Substitutions in a nanobody modelled against Xanthomonas campestris FabZ

A loop glutamate stood out at this site on FabZ, the 3-hydroxyacyl-[acyl-carrier-protein] dehydratase of Xanthomonas campestris pv. campestris, because both the framework and CDR3 of the starting nanobody gathered around it. All structures and binding outcomes described here were computed, and none was measured.

Target sequence: MSHPIYELPIDVNQIQTLIPHRYPFLLIDRVIELDLEAKRIVGQKNVTINEPFFQGHFPTRPVMPGVLIIEALAQAGGVMTQLGLGRDALSKLFYMVKVDNARFNKQVVPGDVLILEVQMKRLIRNMGCYYGEAKVNGEIVASAEVMCAGARE

Starting nanobody (VHH, 117 residues): EVQLVESGGGLVQPGGSLTLSCAASGFTLSGFGVAWYRQAPGKKRELVAYIALEDLIFYMKSVKGRFTISRDNAKNSVYLQMNSLRAEDTAVYYCAAIPFPAFIGYWGQGTLVTVSS

Predicted structure:
């Protein structure tokens, strides 16, 4: 069997079978909701003091970089896409090609649980477009439209 | 004419088994991911099982270990083997051919499964 059989929650070991991201750039700990016909996924990232980016962002005050929140949303979208296509982490690379309407409403700090809600929108010029909202304690901390494409057609 | 047709539903006792079939005509099902959804009265439709083009399989948690999805491309069909059925499995079961990431797909009309003493 080339894939494990998936069920919720999809854990980090299973996520690594779907996307190629690894420490320190794997930013999803688990998948907690999935609907492939509706093209919706909800991921979870526990933000801890041990994150490597806190060493430099910032040495006096740890705050998760907003761009890495957007990356986490894109990774959740990538997991959904790989599940829908039935592909593994070695088959086709997933690239972010555009980010629109990014908003950063609240800072994300060690101890936060980041909920990554991602909805694939209509197909635009043969590329998947995702809308993502990142939430902490039910409040939106960041949102963006992310356009992603498979590697090299 | 393009169709997906579910069959195999019926009345079964708790602990029993059923095999649902989803047969495509007018198009080749092997080019699609195929999902089984179910909808009980007054409930939202939920994803039960999915089989992708390249052998990836997903189950909802409550059915994993009891249900098995499989594909037979020679018969242009997908099956859902349902074992150890429970009253909570009572629903209309729908198959859907999902051409991920595209949004246009096909749905069957549904087959009723009733699990009751």
């Amino acid at each position: 069997m080339s894939h494990p059989i998936y069920e919720l929650p999809i854990d980090v070991n299973q996520i690594q079978t779907l996307i190629p991201h690894r420490y320190p750039f794997l930013l999803i700990d688990r998948v907690i909701e999935l609907d492939l016909e509706a093209k919706r996924i909800v991921g979870q990232k526990n933000v801890t003091i041990n994150e490597p980016f806190f060493q430099g962002h910032f040495p006096t005050r740890p705050v998760m970089p907003g761009v890495l929140i957007i990356e986490a949303l894109a990774q959740a979208g990538g997991v959904m896409t790989q599940l829908g296509l039935g592909r593994d982490a070695l088959s086709k690379l997933f690239y972010m090609v555009k980010v629109d309407n990014a908003r950063f409403n609240k800072q994300v700090v060690p101890g936060d649980v980041l909920i990554l809600e991602v909805q694939m929108k209509r197909l635009i010029r043969n590329m998947g477009c995702y809308y993502g909202e990142a939430k902490v304690n039910g409040e939106i901390v960041a949102s963006a439209e992310v356009m992603c494409a498979g590697a090299r057609e | 004419e393009v169709q997906l047709v579910e069959s195999g539903g019926g009345l079964v006792q708790p602990g029993g088994s059923l095999t649902l079939s989803c047969a495509a005509s007018g198009f080749t099902l092997s080019g699609f991911g195929v999902a089984w959804y179910r909808q009980a009265p007054g409930k939202k439709r939920e994803l039960v099982a999915y089989i992708a083009l390249e052998d990836l399989i997903f189950y909802m948690k409550s059915v994993k270990g009891r249900f098995t999805i499989s594909r037979d491309n020679a018969k242009n069909s997908v099956y859902l083997q349902m074992n150890s059925l429970r009253a909570e499995d009572t629903a209309v079961y729908y198959c859907a051919a999902i051409p991920f990431p595209a949004f246009i797909g096909y749905w069957g009309q549904g087959t009723l499964v009733t699990v009751s003493s």

Numbering runs sequentially along each chain and follows no antibody scheme. At the start, binder Y37, I98 and W107 surrounded that glutamate, target E37. CDR2 paired backbone to backbone with the target strand at Y6, while F100 and F103 of CDR3 lay against target K39, M120 and their neighbours. Each variant was built on, and compared with, the best design so far, called the baseline.

Versus the baseline, the F58L variant was predicted to be the stronger binder. In CDR2, the phenylalanine had rested against target Y6, E7, L8 and L34, whereas leucine met Y6, I10 and L83. Binder Y59 added a backbone hydrogen bond to target L8, and binder L47 reached target L34. The smaller hydrophobic side chain may have let the strands pair more fully. F58L was carried forward.

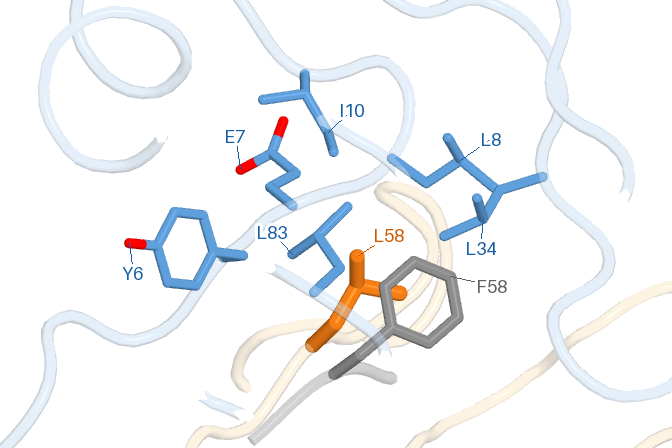
F58L among target Y6, E7, L8, I10, L34 and L83, with the old side chain in gray, the new one in orange and target residues in blue. These views use one predicted model apiece and draw its polar contacts as dashes; the description keeps to bonds found in a majority of the models.

A102S made the nanobody bind about as well as before in the model. This CDR3 position hydrogen-bonded to target K39 through its backbone, which alanine and serine could do equally, so the added hydroxyl apparently had little to offer. The baseline kept alanine.

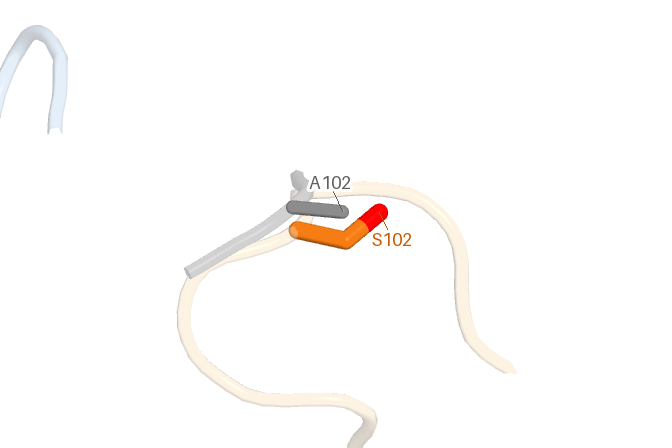
A102S, with no target residue near enough to be drawn.

Y50V was computed to be strongly unfavorable for binding. The CDR2 tyrosine had leaned on target L36 and hydrogen-bonded to the backbone of target G84. The variant could not be placed reliably on the target, so its contacts were unknown. Valine is short and has no hydroxyl, and presumably could not bridge those points. Tyrosine was retained.

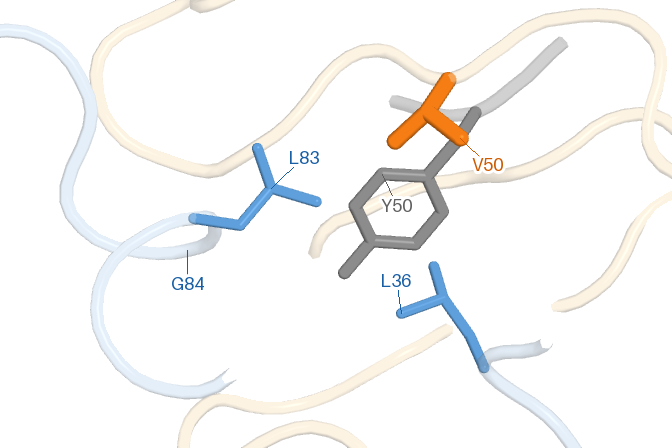
Y50V beside target L36, L83 and G84.

Relative to the baseline, Y59H seemed to disfavor complex formation in the prediction. Histidine preserved this CDR2 residue's backbone bonds to target Y6 and L8 and its contact with I5, and also touched E7. Elsewhere, binder L47 left target L34, and binder L56 left target H3 and G86. The larger tyrosine ring may have covered target I5 better, though the local contacts did not clearly explain the loss. Y59 stayed.

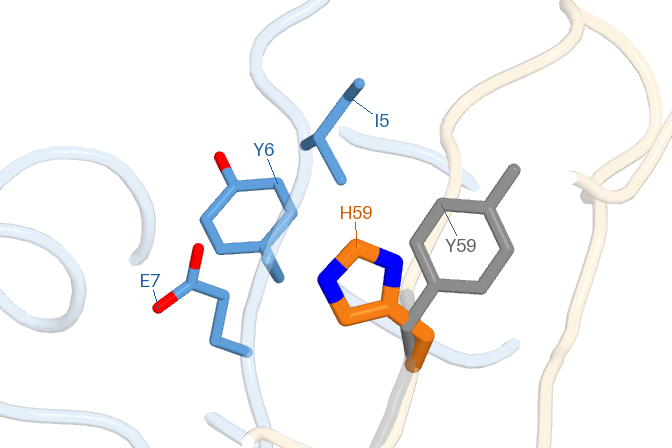
Y59H along target I5, Y6 and E7.

P101K probably made no real difference to predicted affinity. The CDR3 proline had touched target L123, and lysine reached both L85 and L123, plausibly through the hydrocarbon part of its side chain. Binder A102 and F103 lost their contacts with target K39, so gains and losses may have balanced. The substitution was not adopted.

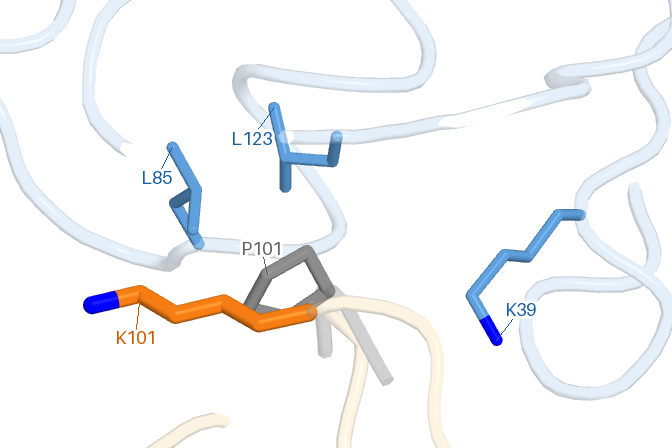
P101K with target K39, L85 and L123.

The L56K variant was expected to be a weaker binder than the baseline. Leucine in CDR2 had nestled among target H3, Y6, L83 and G86. Lysine kept Y6 and G86, exchanged the others for target L18 and R87, and formed a salt bridge with target D88. That ion pair apparently did not repay the cost of bringing a charge into a partly hydrophobic spot. Binder W107 also lost its hydrogen bond to target E37. Leucine remained.

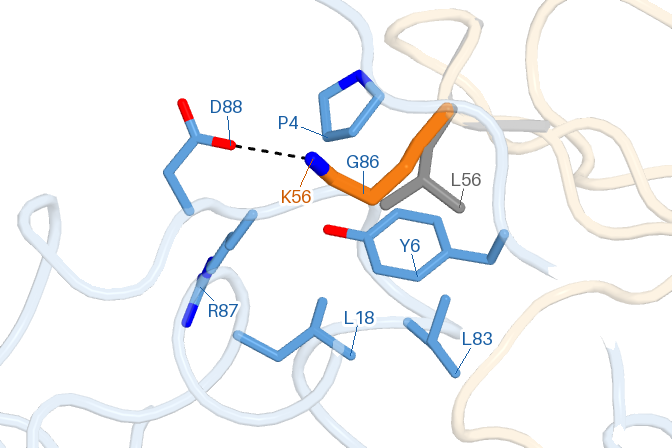
L56K amid target Y6, L18, L83, G86, R87 and D88.

E54N made the nanobody bind the target better in the model. The CDR2 glutamate had only grazed target H3 and G86. Asparagine hydrogen-bonded to H3 and to the backbone of G86, and settled against that glycine. A short neutral amide can both donate and accept hydrogen bonds, which likely suited the exposed loop backbone better than a carboxylate did. E54N joined the baseline.

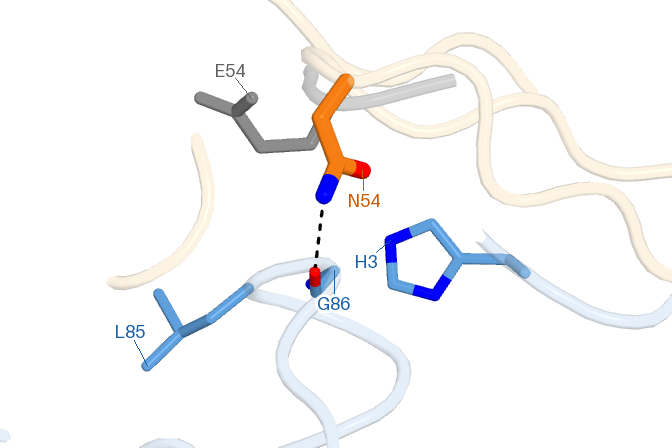
E54N next to target H3, L85 and G86.

F32Y+N54E was predicted to be unfavorable for binding. Binder position 32, in CDR1, had no lasting target contact with either ring. Returning glutamate to position 54 removed the hydrogen bonds to target H3 and G86 and put a negative charge near target D88, while binder Y50 lost its bond to target G84. Given the E54N result, the glutamate was the likelier cause, although F32Y was never examined alone. Neither was kept.

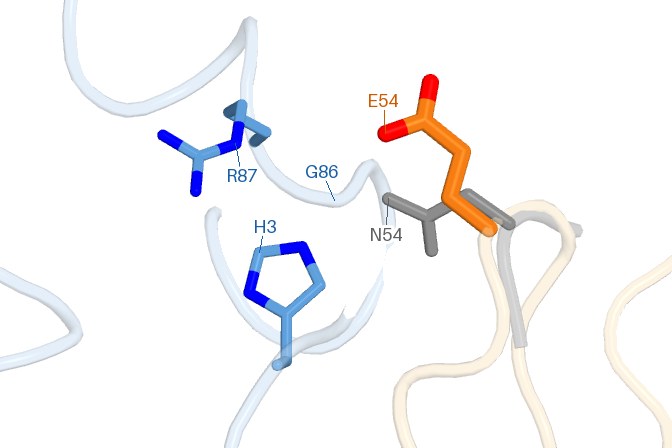
N54E near target H3, G86 and R87.

A102S, applied to the baseline that now held N54, seemed to leave modelled complex formation unaffected. The backbone bond to target K39 again survived, consistent with a position that worked through its main chain. Binder N54 lost its bond to target H3 as other CDR2 residues gained contacts, with no evident net effect. The baseline was unchanged.

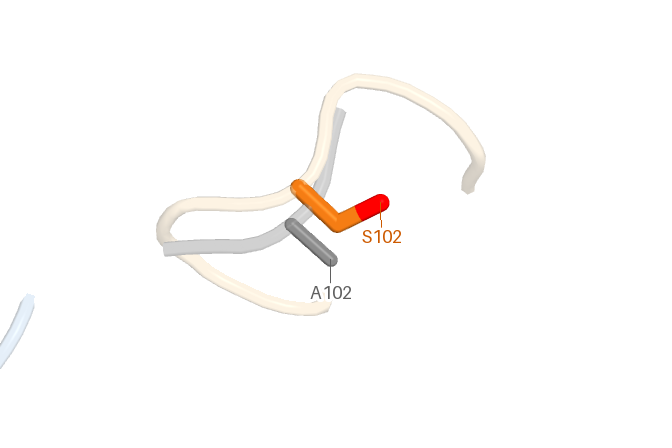
A102S in close-up, where no target residue lies close enough to appear.

Y50S came out as a large loss in predicted affinity. Serine scarcely reached target L36 and lacked the bond to the backbone of target G84. Binder N54 made new contacts with target L85, but framework residues Y37 and L47 lost their packing against target D35 and L34. Since a small polar residue fared poorly just as a small hydrophobic one had, the position appeared to need the reach and bulk of tyrosine, which was kept.

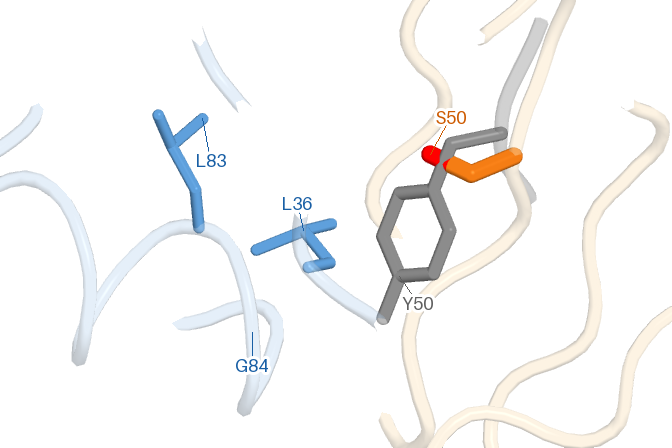
Y50S facing target L36, L83 and G84.

Versus the baseline, the L56M variant was computed to be an equally good binder. Methionine held the leucine's contacts with target H3, Y6 and G86 and added L83. Binder R45 gained salt bridges to target D35 and E37, while binder W107 lost its hydrogen bond to the latter. Set beside L56K, this suggested that hydrophobic character mattered more here than exact shape. The baseline kept leucine.

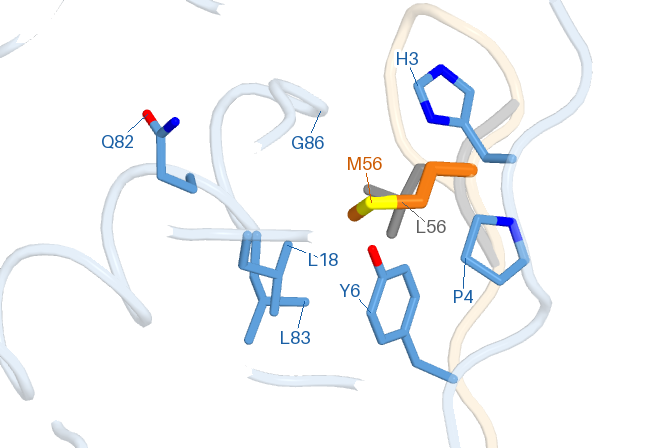
L56M surrounded by target H3, P4, Y6, L18, Q82, L83 and G86.

N54H probably made the nanobody bind worse, though the prediction left some doubt. Histidine still lay against target G86 but made neither of the asparagine's hydrogen bonds, and binder D55 engaged target H3 instead. The ring is polar, yet it may have been too bulky to present a donor where the amide had. Asparagine stayed.

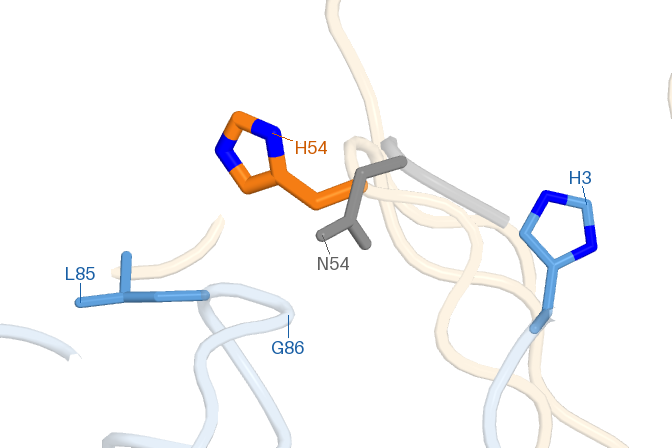
N54H alongside target H3, L85 and G86.

D55G+P101E was neutral for predicted binding. The CDR2 aspartate had no consistent partner in the baseline, and glycine only brushed target H3 and P4. Glutamate at binder position 101 touched target L85 and L123, just as lysine had, suggesting that the sign of the charge mattered little there. Both positions looked tolerant, although opposing effects could have cancelled. The pair was not carried forward.

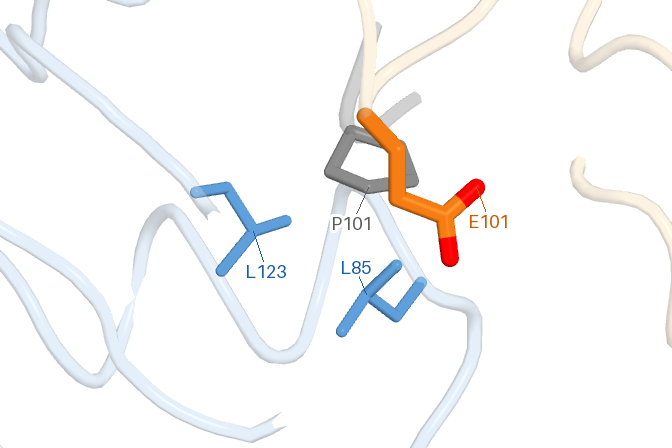
P101E beside target L85 and L123.

Relative to the baseline, P99D seemed to favor complex formation in the model. The CDR3 proline had made no stable target contact, and aspartate came only marginally within reach of target K39. The clearer changes lay further along the loop, where binder F100 gained target L36, binder P101 gained target L85 and binder F103 gained target R122. Removing the proline's backbone constraint may have let CDR3 seat itself better. P99D entered the baseline.

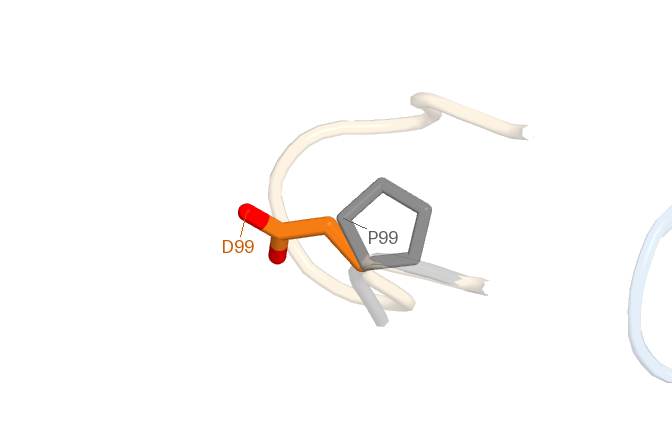
P99D, with no target residue close enough to be shown.

D99N probably brought no real change in computed affinity. Asparagine skimmed target K39 as aspartate had, and binder Y50 picked up a hydrogen bond to the backbone of target L83. Because the neutral amide did as well as the acid, the benefit of P99D more likely came from replacing proline than from attraction to the lysine. Aspartate remained.

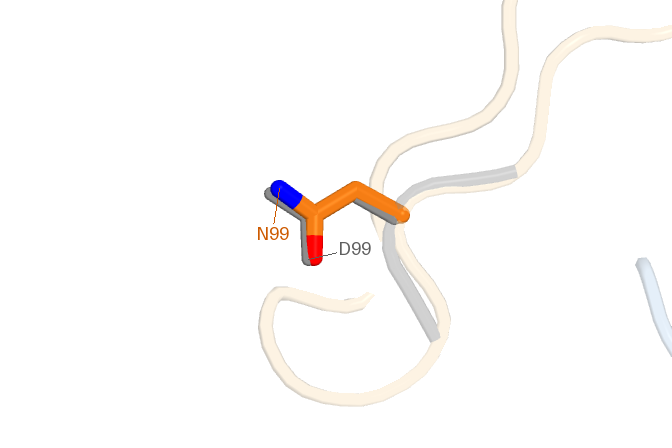
D99N, shown without target residues because none lies close enough.

The L58F variant was predicted to be weaker than the baseline. Leucine had been touching target Y6 and I10, and the restored phenylalanine spread onto E7, L8 and L34 as well. However, binder K61 lost its contact with target E7 and its backbone hydrogen bond with target L8. As in the opposite substitution, the ring went with less complete backbone pairing, which apparently outweighed its wider footprint. Leucine was retained.

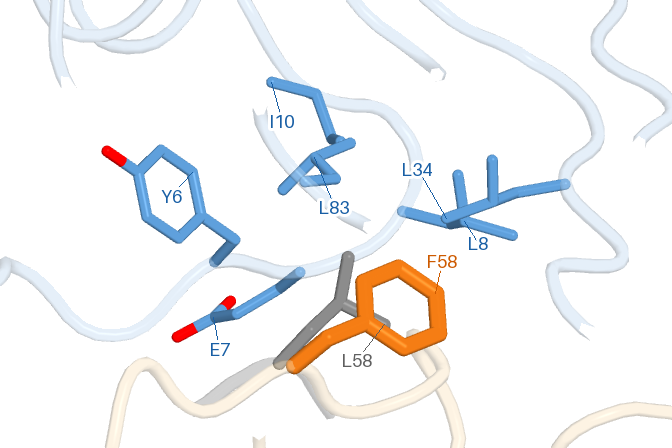
L58F against target Y6, E7, L8, I10, L34 and L83.

N54L+P101I made the nanobody bind worse in the model. Leucine at binder position 54 gave up the hydrogen bonds to target H3 and G86 and touched A89 instead. Isoleucine at position 101 kept target L85 and traded L123 for L90. The substitutions were not separated, but position 101 had accepted other residues and position 54 had been selective, so loss of the amide was the more plausible cause. Neither was adopted.

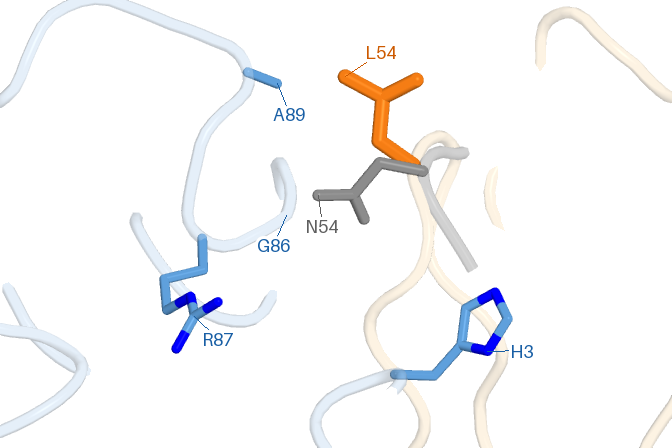
N54L with target H3, G86, R87 and A89.

P101Y was computed to be neutral for binding. Where proline had met target L85 and L123, tyrosine stretched along L123, I124 and R125 and hydrogen-bonded to the R125 backbone. Binder F100 meanwhile lost touch with target L36. The new interactions brought no net benefit, perhaps because they formed at the rim of the site, where water competes readily. Proline stayed.

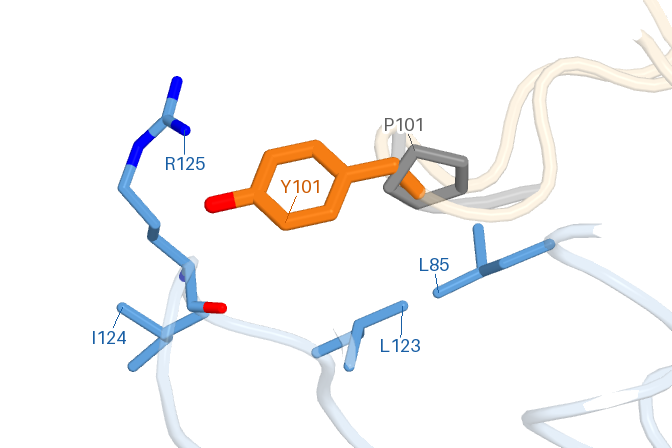
P101Y near target L85, L123, I124 and R125.

Relative to the baseline, L29I+G105S was predicted to favor complex formation. Binder position 29, in CDR1, had no persistent target contact before or after. In CDR3, glycine had hardly reached target E37, whereas serine lay against it and formed a hydrogen bond. Binder K64 also gained a bond to the backbone of target I5. A small hydroxyl donor suits a carboxylate, making G105S the likelier contributor, but no variant isolated it. Both substitutions were kept.

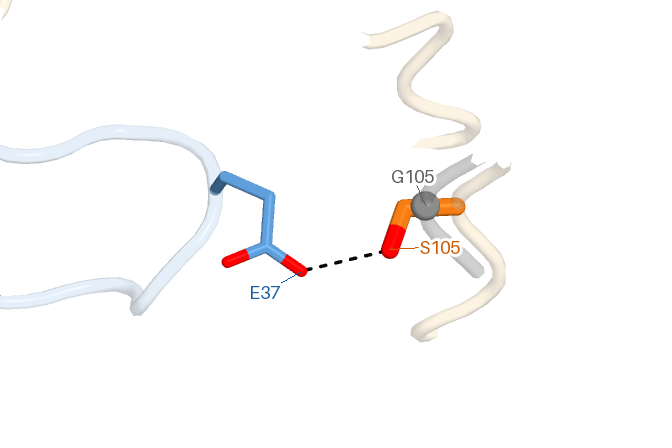
G105S next to target E37.

The best design overall carried L29I+E54N+F58L+P99D+G105S. It was predicted to bind far better than the starting nanobody, and its interface was modelled with confidence.

Final sequence: EVQLVESGGGLVQPGGSLTLSCAASGFTISGFGVAWYRQAPGKKRELVAYIALNDLILYMKSVKGRFTISRDNAKNSVYLQMNSLRAEDTAVYYCAAIDFPAFISYWGQGTLVTVSS

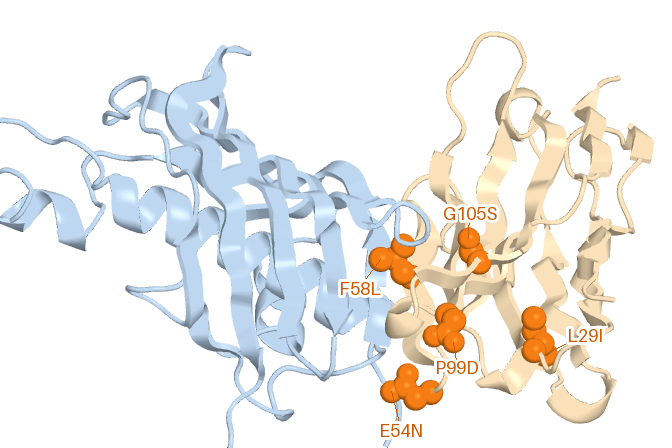
The whole final complex, with the target in pale blue, the binder in pale orange and the side chains that differ from the start as orange spheres.

Taken together, the predictions favored a binder whose CDR2 paired with the target strand from Y6 to L8, using the backbones of binder I57 and Y59 and of the adjoining K61. That arrangement did best with leucine at binder position 58 and tyrosine at 59. The strongest preference was for tyrosine at binder position 50, spanning target L36 and the G84 backbone. Nearby, the models favored asparagine at binder position 54 to hydrogen-bond with the target loop at G86, and leucine or methionine at 56.

In CDR3, binder F100 filled a largely hydrophobic patch that included target L36, M80, L85, M120 and L123, with binder F103 alongside, although neither phenylalanine was varied. The predictions preferred aspartate or asparagine to proline at binder position 99 and were largely indifferent to the changes tried at 101 and 102. In the best design, target E37 received hydrogen bonds from binder Y37, S105 and W107. The choices the models argued against in the binder were small residues at 50, glutamate and probably histidine or leucine at 54, lysine at 56, phenylalanine at 58 and histidine at 59.